# Editing a minibinder against a bacterial DUF2442 domain-containing protein

Target, a bacterial DUF2442 domain-containing protein: MNYELVDAKYVKDFVVWVQFDDGVQGEIDLKPELYGPVFEPLLDPSQFRKFSIHPEFHTLVWESGADIAPEFLHEKAQSCGGIEENRRF

Starting binder: SVETLYVTEEVMRRFLEELRRRGYTLSEDVVGGLPVVKAVKDGKEAYIKILNSPPLDPSRPELRPLAIASEEAEDLARLLKRVAEEVEAAQ

Backbone model:
Amino acid sequence: MNYELVDAKYVKDFVVWVQFDDGVQGEIDLKPELYGPVFEPLLDPSQFRKFSIHPEFHTLVWESGADIAPEFLHEKAQSCGGIEENRRF
Amino acid sequence: SVETLYVTEEVMRRFLEELRRRGYTLSEDVVGGLPVVKAVKDGKEAYIKILNSPPLDPSRPELRPLAIASEEAEDLARLLKRVAEEVEAAQ
Repeated sequence: MNYELVDAKYVKDFVVWVQFDDGVQGEIDLKPELYGPVFEPLLDPSQFRKFSIHPEFHTLVWESGADIAPEFLHEKAQSCGGIEENRRF
Repeated sequence: SVETLYVTEEVMRRFLEELRRRGYTLSEDVVGGLPVVKAVKDGKEAYIKILNSPPLDPSRPELRPLAIASEEAEDLARLLKRVAEEVEAAQ
């Protein structure tokens, strides 16, 4: 693995900001992923906010047992940062 | 160290069989609040887990992330990769 998840913070709604040691970072809307028995409980916002980074696997994890691979988060973080359309000199 | 490969359930099963053939003792454990497979040989421990993460490639949902946490993670990942190649060649 060429990168590792090193930080994650709640932003709003079902959005988490993530940061990797290769410099990639971004905000990821996880609401589309909150289905099925493992993830559906996280539709409760108070549960969704209670995530951490696993000490051995460095995955994004919740007390319910839900986990998200750093590879999934890394791909989403790379594809979300939009180019600023109104950037000026 | 941690290595992750996206593999099928068959590949994962055969990887665990191969570890047993190589003298690892496999058991269930809980690490950081998560259930894992613990593999021990000669006092060296590896933790192995299939993550319940969404698929990386939606067209290949059968490929699930198998994570290996160990001081020997790179060696074990090479073994896992070889097992995956053997399974694919047999199809």

All structures and binding outcomes here are computed predictions, with no assay behind them.

## Step 1: G32S/S53Y

G32S/S53Y is predicted to impair binding severely. The binder's loop residue S53 originally hydrogen-bonds to the backbone of target D67 and A69 and rests against I68. Tyrosine may be too bulky there, but the variant cannot be placed reliably on the target, and G32S could contribute. The starting design remains the running best.

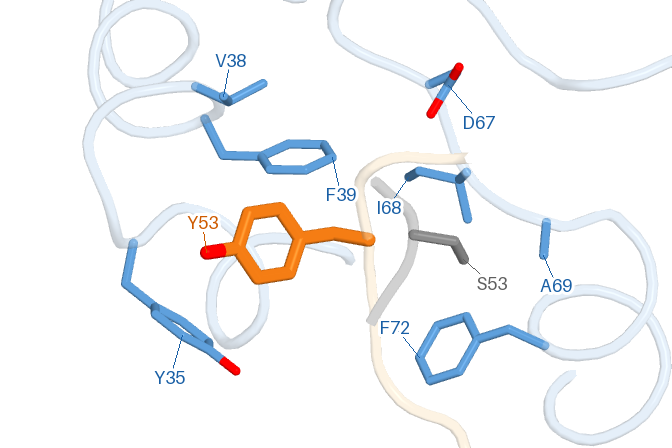
S53Y near target D67, I68 and A69, with the old side chain gray, the new one orange and target residues blue. The close-ups each come from a single predicted structure, whose polar contacts are dashed; the description keeps to bonds found in a majority of the models.

## Step 2: E3R/I48V/A67L

The E3R/I48V/A67L variant is expected to be a weaker binder. Its R3 hydrogen-bonds to target N2, but leucine at strand position 67 reaches only target F57, as alanine did. Binder V48 and K49 both lose touch with that ring, which may outweigh the gain. The edits are dropped.

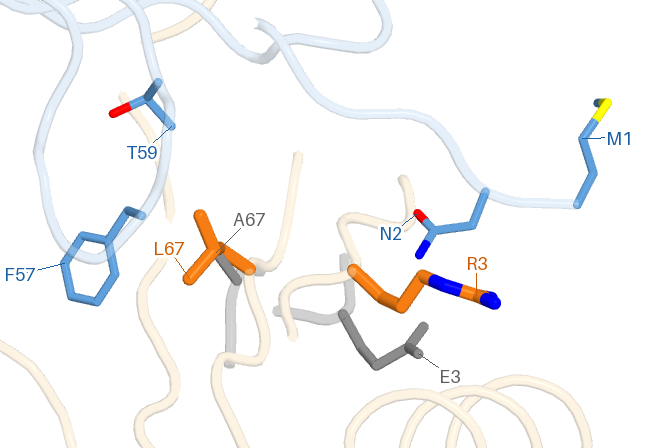
E3R and A67L with target M1, N2, F57 and T59.

## Step 3: A69S/E71K

A69S/E71K is predicted to improve binding and becomes the running best. Serine at strand position 69 keeps alanine's contact with target F57 and adds a hydrogen bond to E56. Binder position 71 makes no lasting contact either way, though lysine may suit this acidic target better at a distance. Either edit could be responsible.

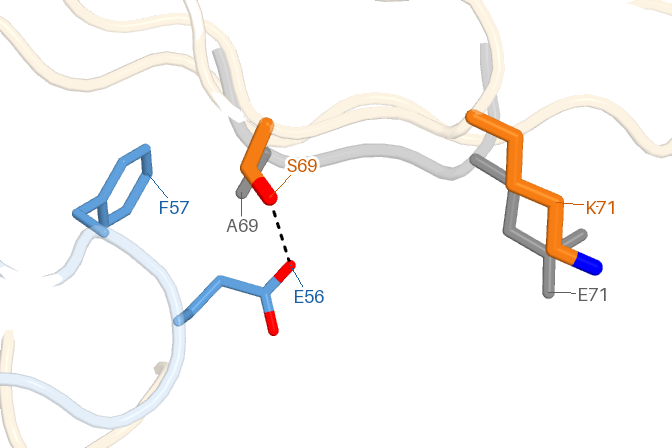
A69S and E71K with target E56 and F57.

## Step 4: T4H/S53R

With T4H/S53R, expect a much weaker binder. Binder H4 adds target P70 to its E71 contact. Binder R53 forms a salt bridge with target E33 and reaches Y35 and F39, but gives up the hydrogen bonds to D67 and A69. Those bonds probably matter more than the new charge pair. Neither edit is kept.

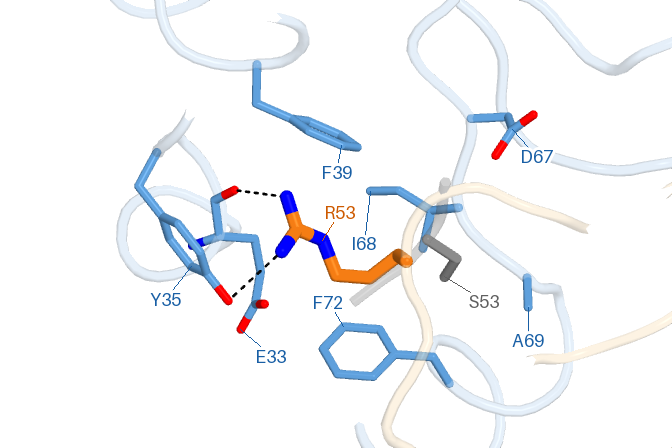
S53R among target E33, Y35, F39, D67 and A69.

## Step 5: L51H/P54S

L51H/P54S is predicted to impair binding and is set aside. The binder's strand residue H51 retains leucine's contacts and hydrogen-bonds to target D67. In the loop, S54 bonds to target E33 and Y35 but loses proline's packing against I68 and F72. Neighbouring binder residues N52 and S53 also shed hydrogen bonds, suggesting that the loop sits less well.

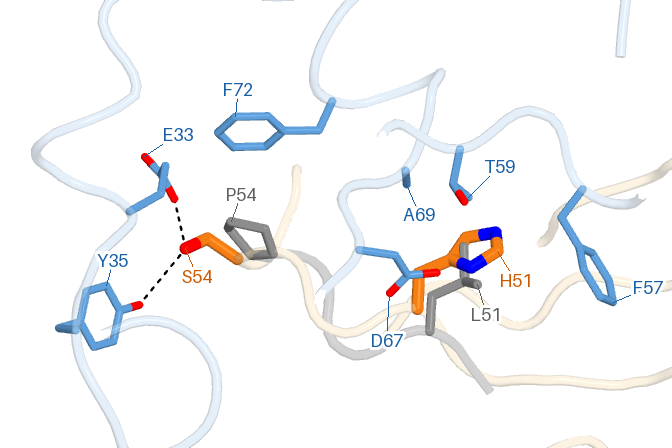
L51H and P54S with target E33, Y35, D67 and F72.

## Step 6: Y6R/G32R

Y6R/G32R is expected to give a weaker binder, so the running best stands. Both original residues only graze the target. Binder R6 now forms a salt bridge with target E71, and R32 engages H54 and P55, while binder N52 loses a bond to the backbone of target D67. These mostly added contacts do not readily explain the decline.

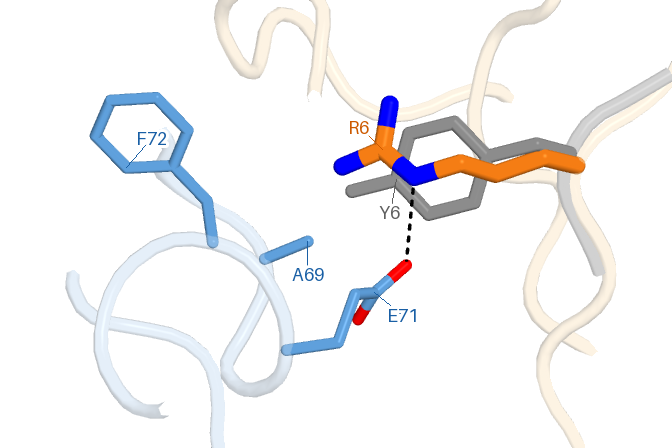
Y6R beside target A69, E71 and F72.

## Step 7: D29E/E45V/A67M

D29E/E45V/A67M is predicted to improve binding, and all three edits carry forward. Binder positions 29 and 45 have no stable target contact before or after. M67 extends beyond target F57 to T59 and P70, and binder K49 regains a salt bridge with target D67. Flexible methionine plausibly fills this largely nonpolar patch, although its effect is not isolated.

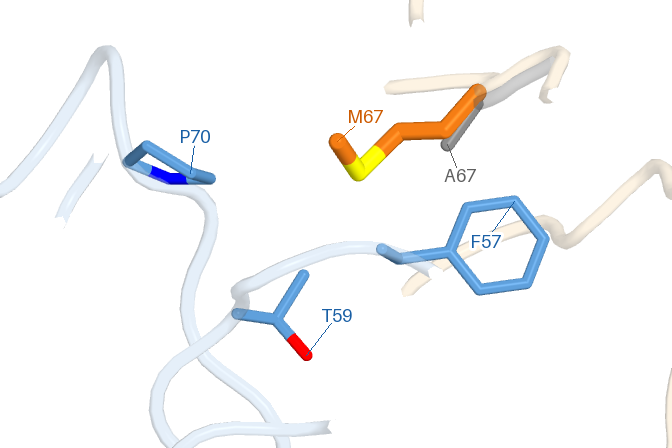
A67M against target F57, T59 and P70.

## Step 8: V31Y/K49E/P65K

A large impairment of binding is predicted for V31Y/K49E/P65K, which is discarded. Beforehand, binder V31 makes a backbone hydrogen bond to target H54, K49 pairs with D67, and P65 lies against A69. The variant has no trustworthy placement, so repulsion between its E49 and target D67 is only one possible cause.

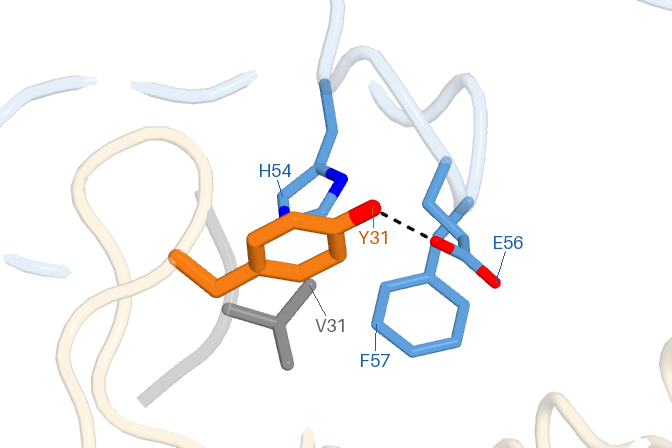
V31Y near target H54, E56 and F57.

## Step 9: L34R/P55R/S69H

The L34R/P55R/S69H variant is expected to be a far weaker binder and is not retained. Arginine at strand position 34 abandons leucine's packing on target H54 and V61, and binder V31 loses its bond to H54. Binder H69 lacks serine's hydrogen bond to target E56, while position 55 still only brushes F72. The larger side chains may loosen the fit around target H54 to F57.

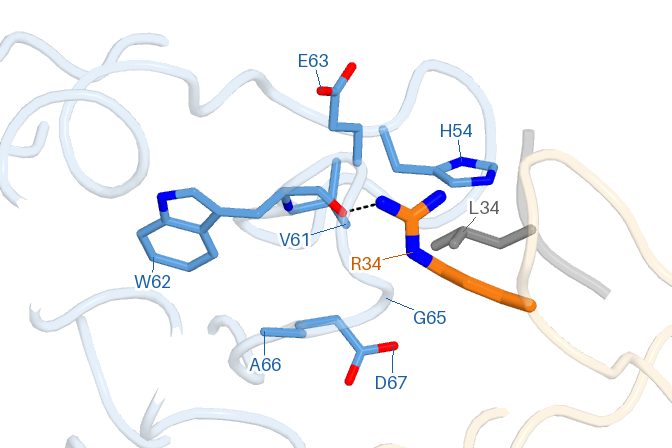
L34R near target H54, V61, G65 and D67.

## Step 10: V2P/Y47K

V2P/Y47K is predicted to impair binding, leaving the running best unchanged. Binder P2 settles against target F57, while K47 trades tyrosine's contact with that ring for a salt bridge to E56. The aromatic contact may be worth more, or proline may disturb the binder's first strand.

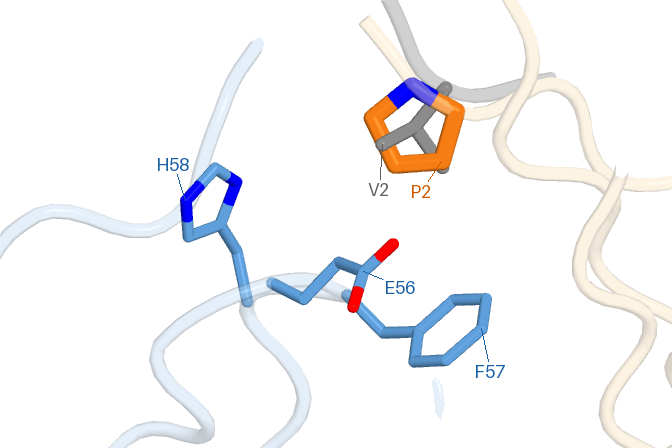
V2P beside target E56, F57 and H58.

## Step 11: V2I/M67E

V2I/M67E is expected to make a much weaker binder and is dropped. Binder I2 gains contacts with target M1, F57 and H58. Glutamate at binder position 67, however, loses target T59 and P70 and sits near the negative E71. Lost packing and charge repulsion are the likely costs.

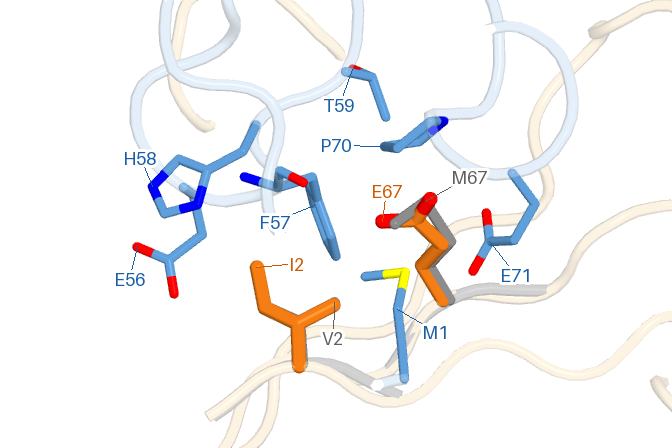
M67E and V2I with target M1, F57, H58, T59, P70 and E71.

## Step 12: I48Q/K49E

For I48Q/K49E, the prediction is a weaker binder, and neither edit stays. Binder position 48 hardly meets the target in either form. Its strand neighbour E49 still lies against target F57, but the salt bridge with D67 gives way to two adjacent negative charges, the most plausible cause.

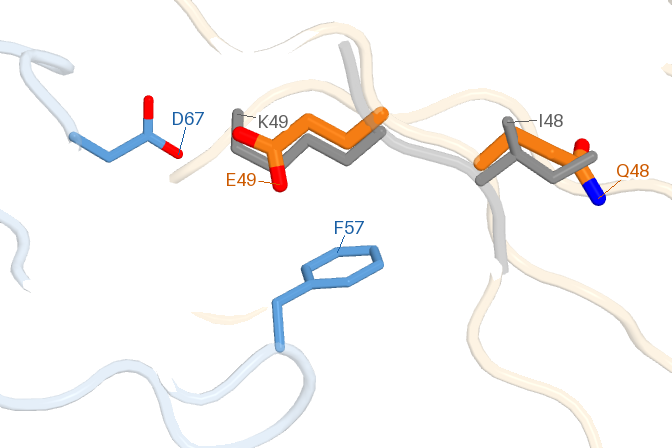
K49E and I48Q with target F57 and D67.

## Step 13: Y6F/L51M

Y6F/L51M is predicted to impair binding sharply and is left behind. Binder F6 packs against target E71, and M51 keeps leucine's contacts with T59, D67 and A69 while adding I68. The contacts offer no explanation for so large a drop from two conservative edits.

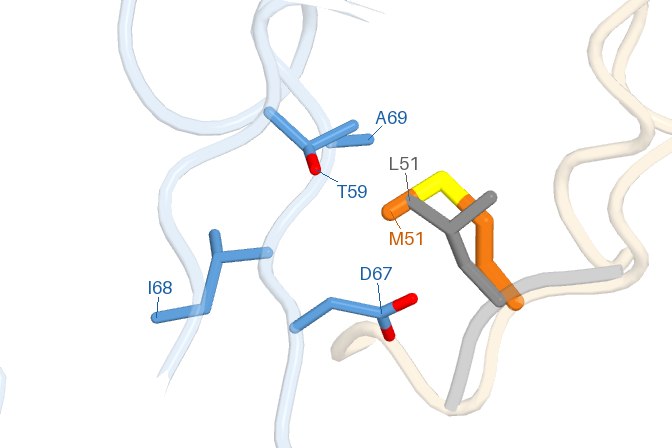
L51M against target T59, D67, I68 and A69.

## Step 14: L51Y/S53Y/L56K

L51Y/S53Y/L56K is expected to yield a far weaker binder, so the running best holds. Binder Y51 loses target T59 and A69. Y53 turns to target Y35 and F39, forfeiting the bonds to D67 and A69, and K56 loses leucine's contact with E75. The bulky rings probably lift this strand and loop off their site.

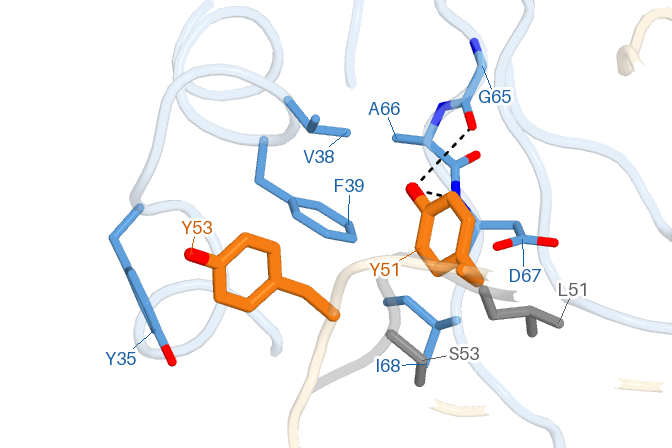
S53Y and L51Y with target Y35, F39, D67 and I68.

## Step 15: K49A/M67F

Binding is predicted to be heavily impaired by K49A/M67F, and the pair is discarded. Binder A49 cannot form the salt bridge with target D67. Binder F67 keeps methionine's contacts and adds target A69, but binder L51 loses that same residue. The missing charge, crowding by the rigid ring, or both may be responsible.

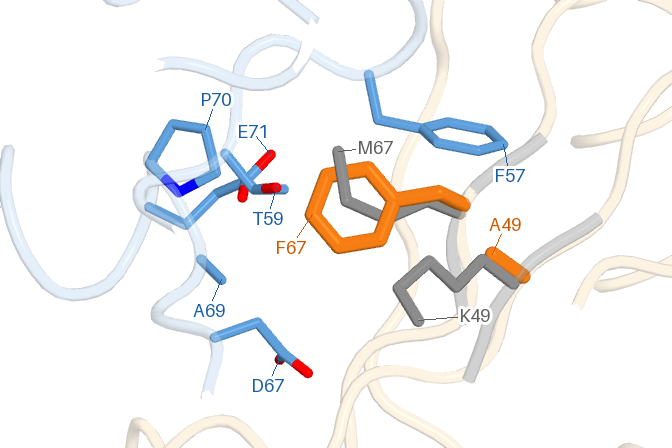
M67F and K49A with target F57, T59, D67, A69 and P70.

## Step 16: A39V/L56R/M67R

A39V/L56R/M67R is predicted to leave binding about the same and is not adopted. Binder position 39 stays off the interface, and R56 turns a packing contact with target E75 into a salt bridge. Binder R67 loses target T59 but keeps F57 and P70, bonds to the F57 backbone and pairs with E71. The new polar contacts may just offset the lost packing.

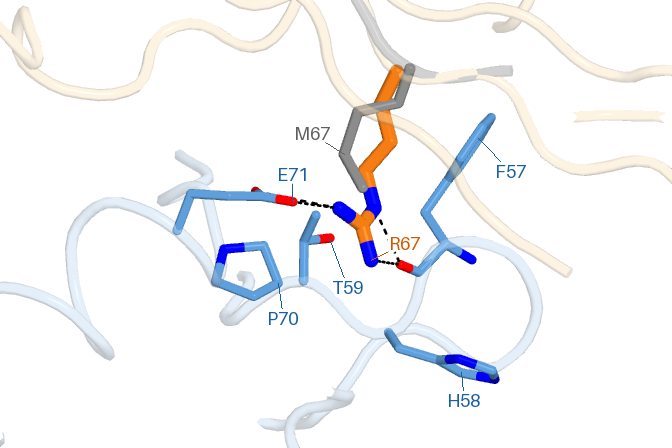
M67R with target F57, T59, P70 and E71.

## Step 17: M12Y/L34S

M12Y/L34S is expected to give a stronger binder and takes over as the running best. The binder's helix position 12 has no sustained target contact with either residue. S34 exchanges leucine's packing on target H54 and V61 for a hydrogen bond to H54. A small polar partner may suit that histidine, though an indirect effect of M12Y remains possible.

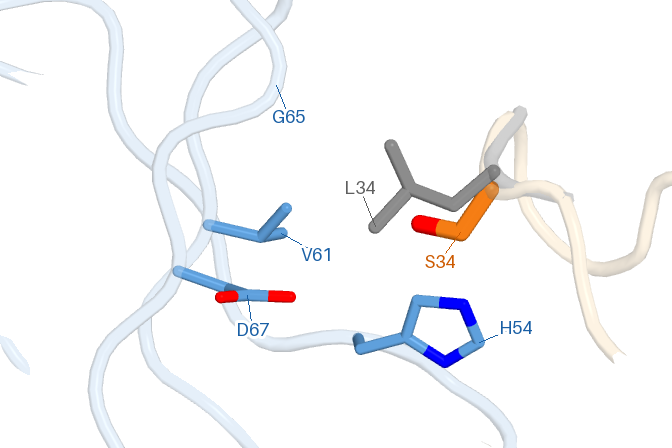
L34S near target H54 and V61.

## The resulting design

The overall best carries M12Y/D29E/L34S/E45V/A67M/A69S/E71K. Its interface is modelled with confidence, and it is expected to be a much stronger binder than the starting design.

Final binder: SVETLYVTEEVYRRFLEELRRRGYTLSEEVVGGSPVVKAVKDGKVAYIKILNSPPLDPSRPELRPLMISSKEAEDLARLLKRVAEEVEAAQ

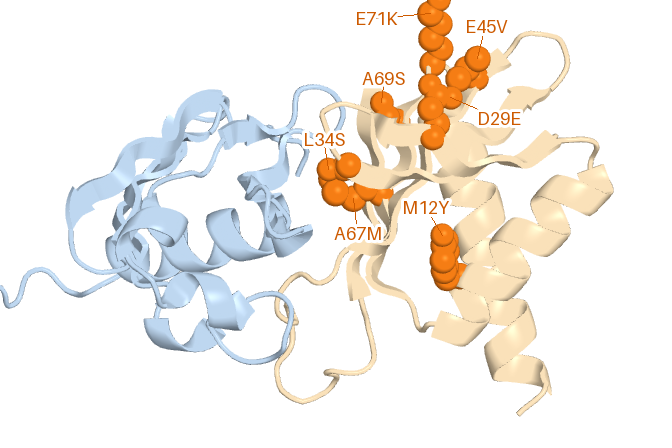
The final complex, with the target pale blue, the binder pale orange and side chains that differ from the start as orange spheres.

## What this target wants from a binder

Since every step combines edits, preferences at single positions are inferences.

Around target F57, the predictions favor nonpolar cover from binder V36, the stem of K49 and a long, flexible residue at 67. Methionine there also reaches target T59 and P70, and arginine appears tolerated. Variants with leucine, phenylalanine or glutamate at 67 all fare worse.

Along target D67 to A69, they favor a positive charge at binder 49, leucine at 51 and a compact N52–S53–P54 loop that keeps its backbone hydrogen bonds and its packing on target I68 and F72. Beside target H54 and E56, they favor small hydrogen-bonding serines at binder 34 and 69, with V31 holding its backbone bond to H54.

The predictions argue against bulky residues at binder 53, acidic residues facing target D67 or E71, and new salt bridges that come at the cost of backbone hydrogen bonds.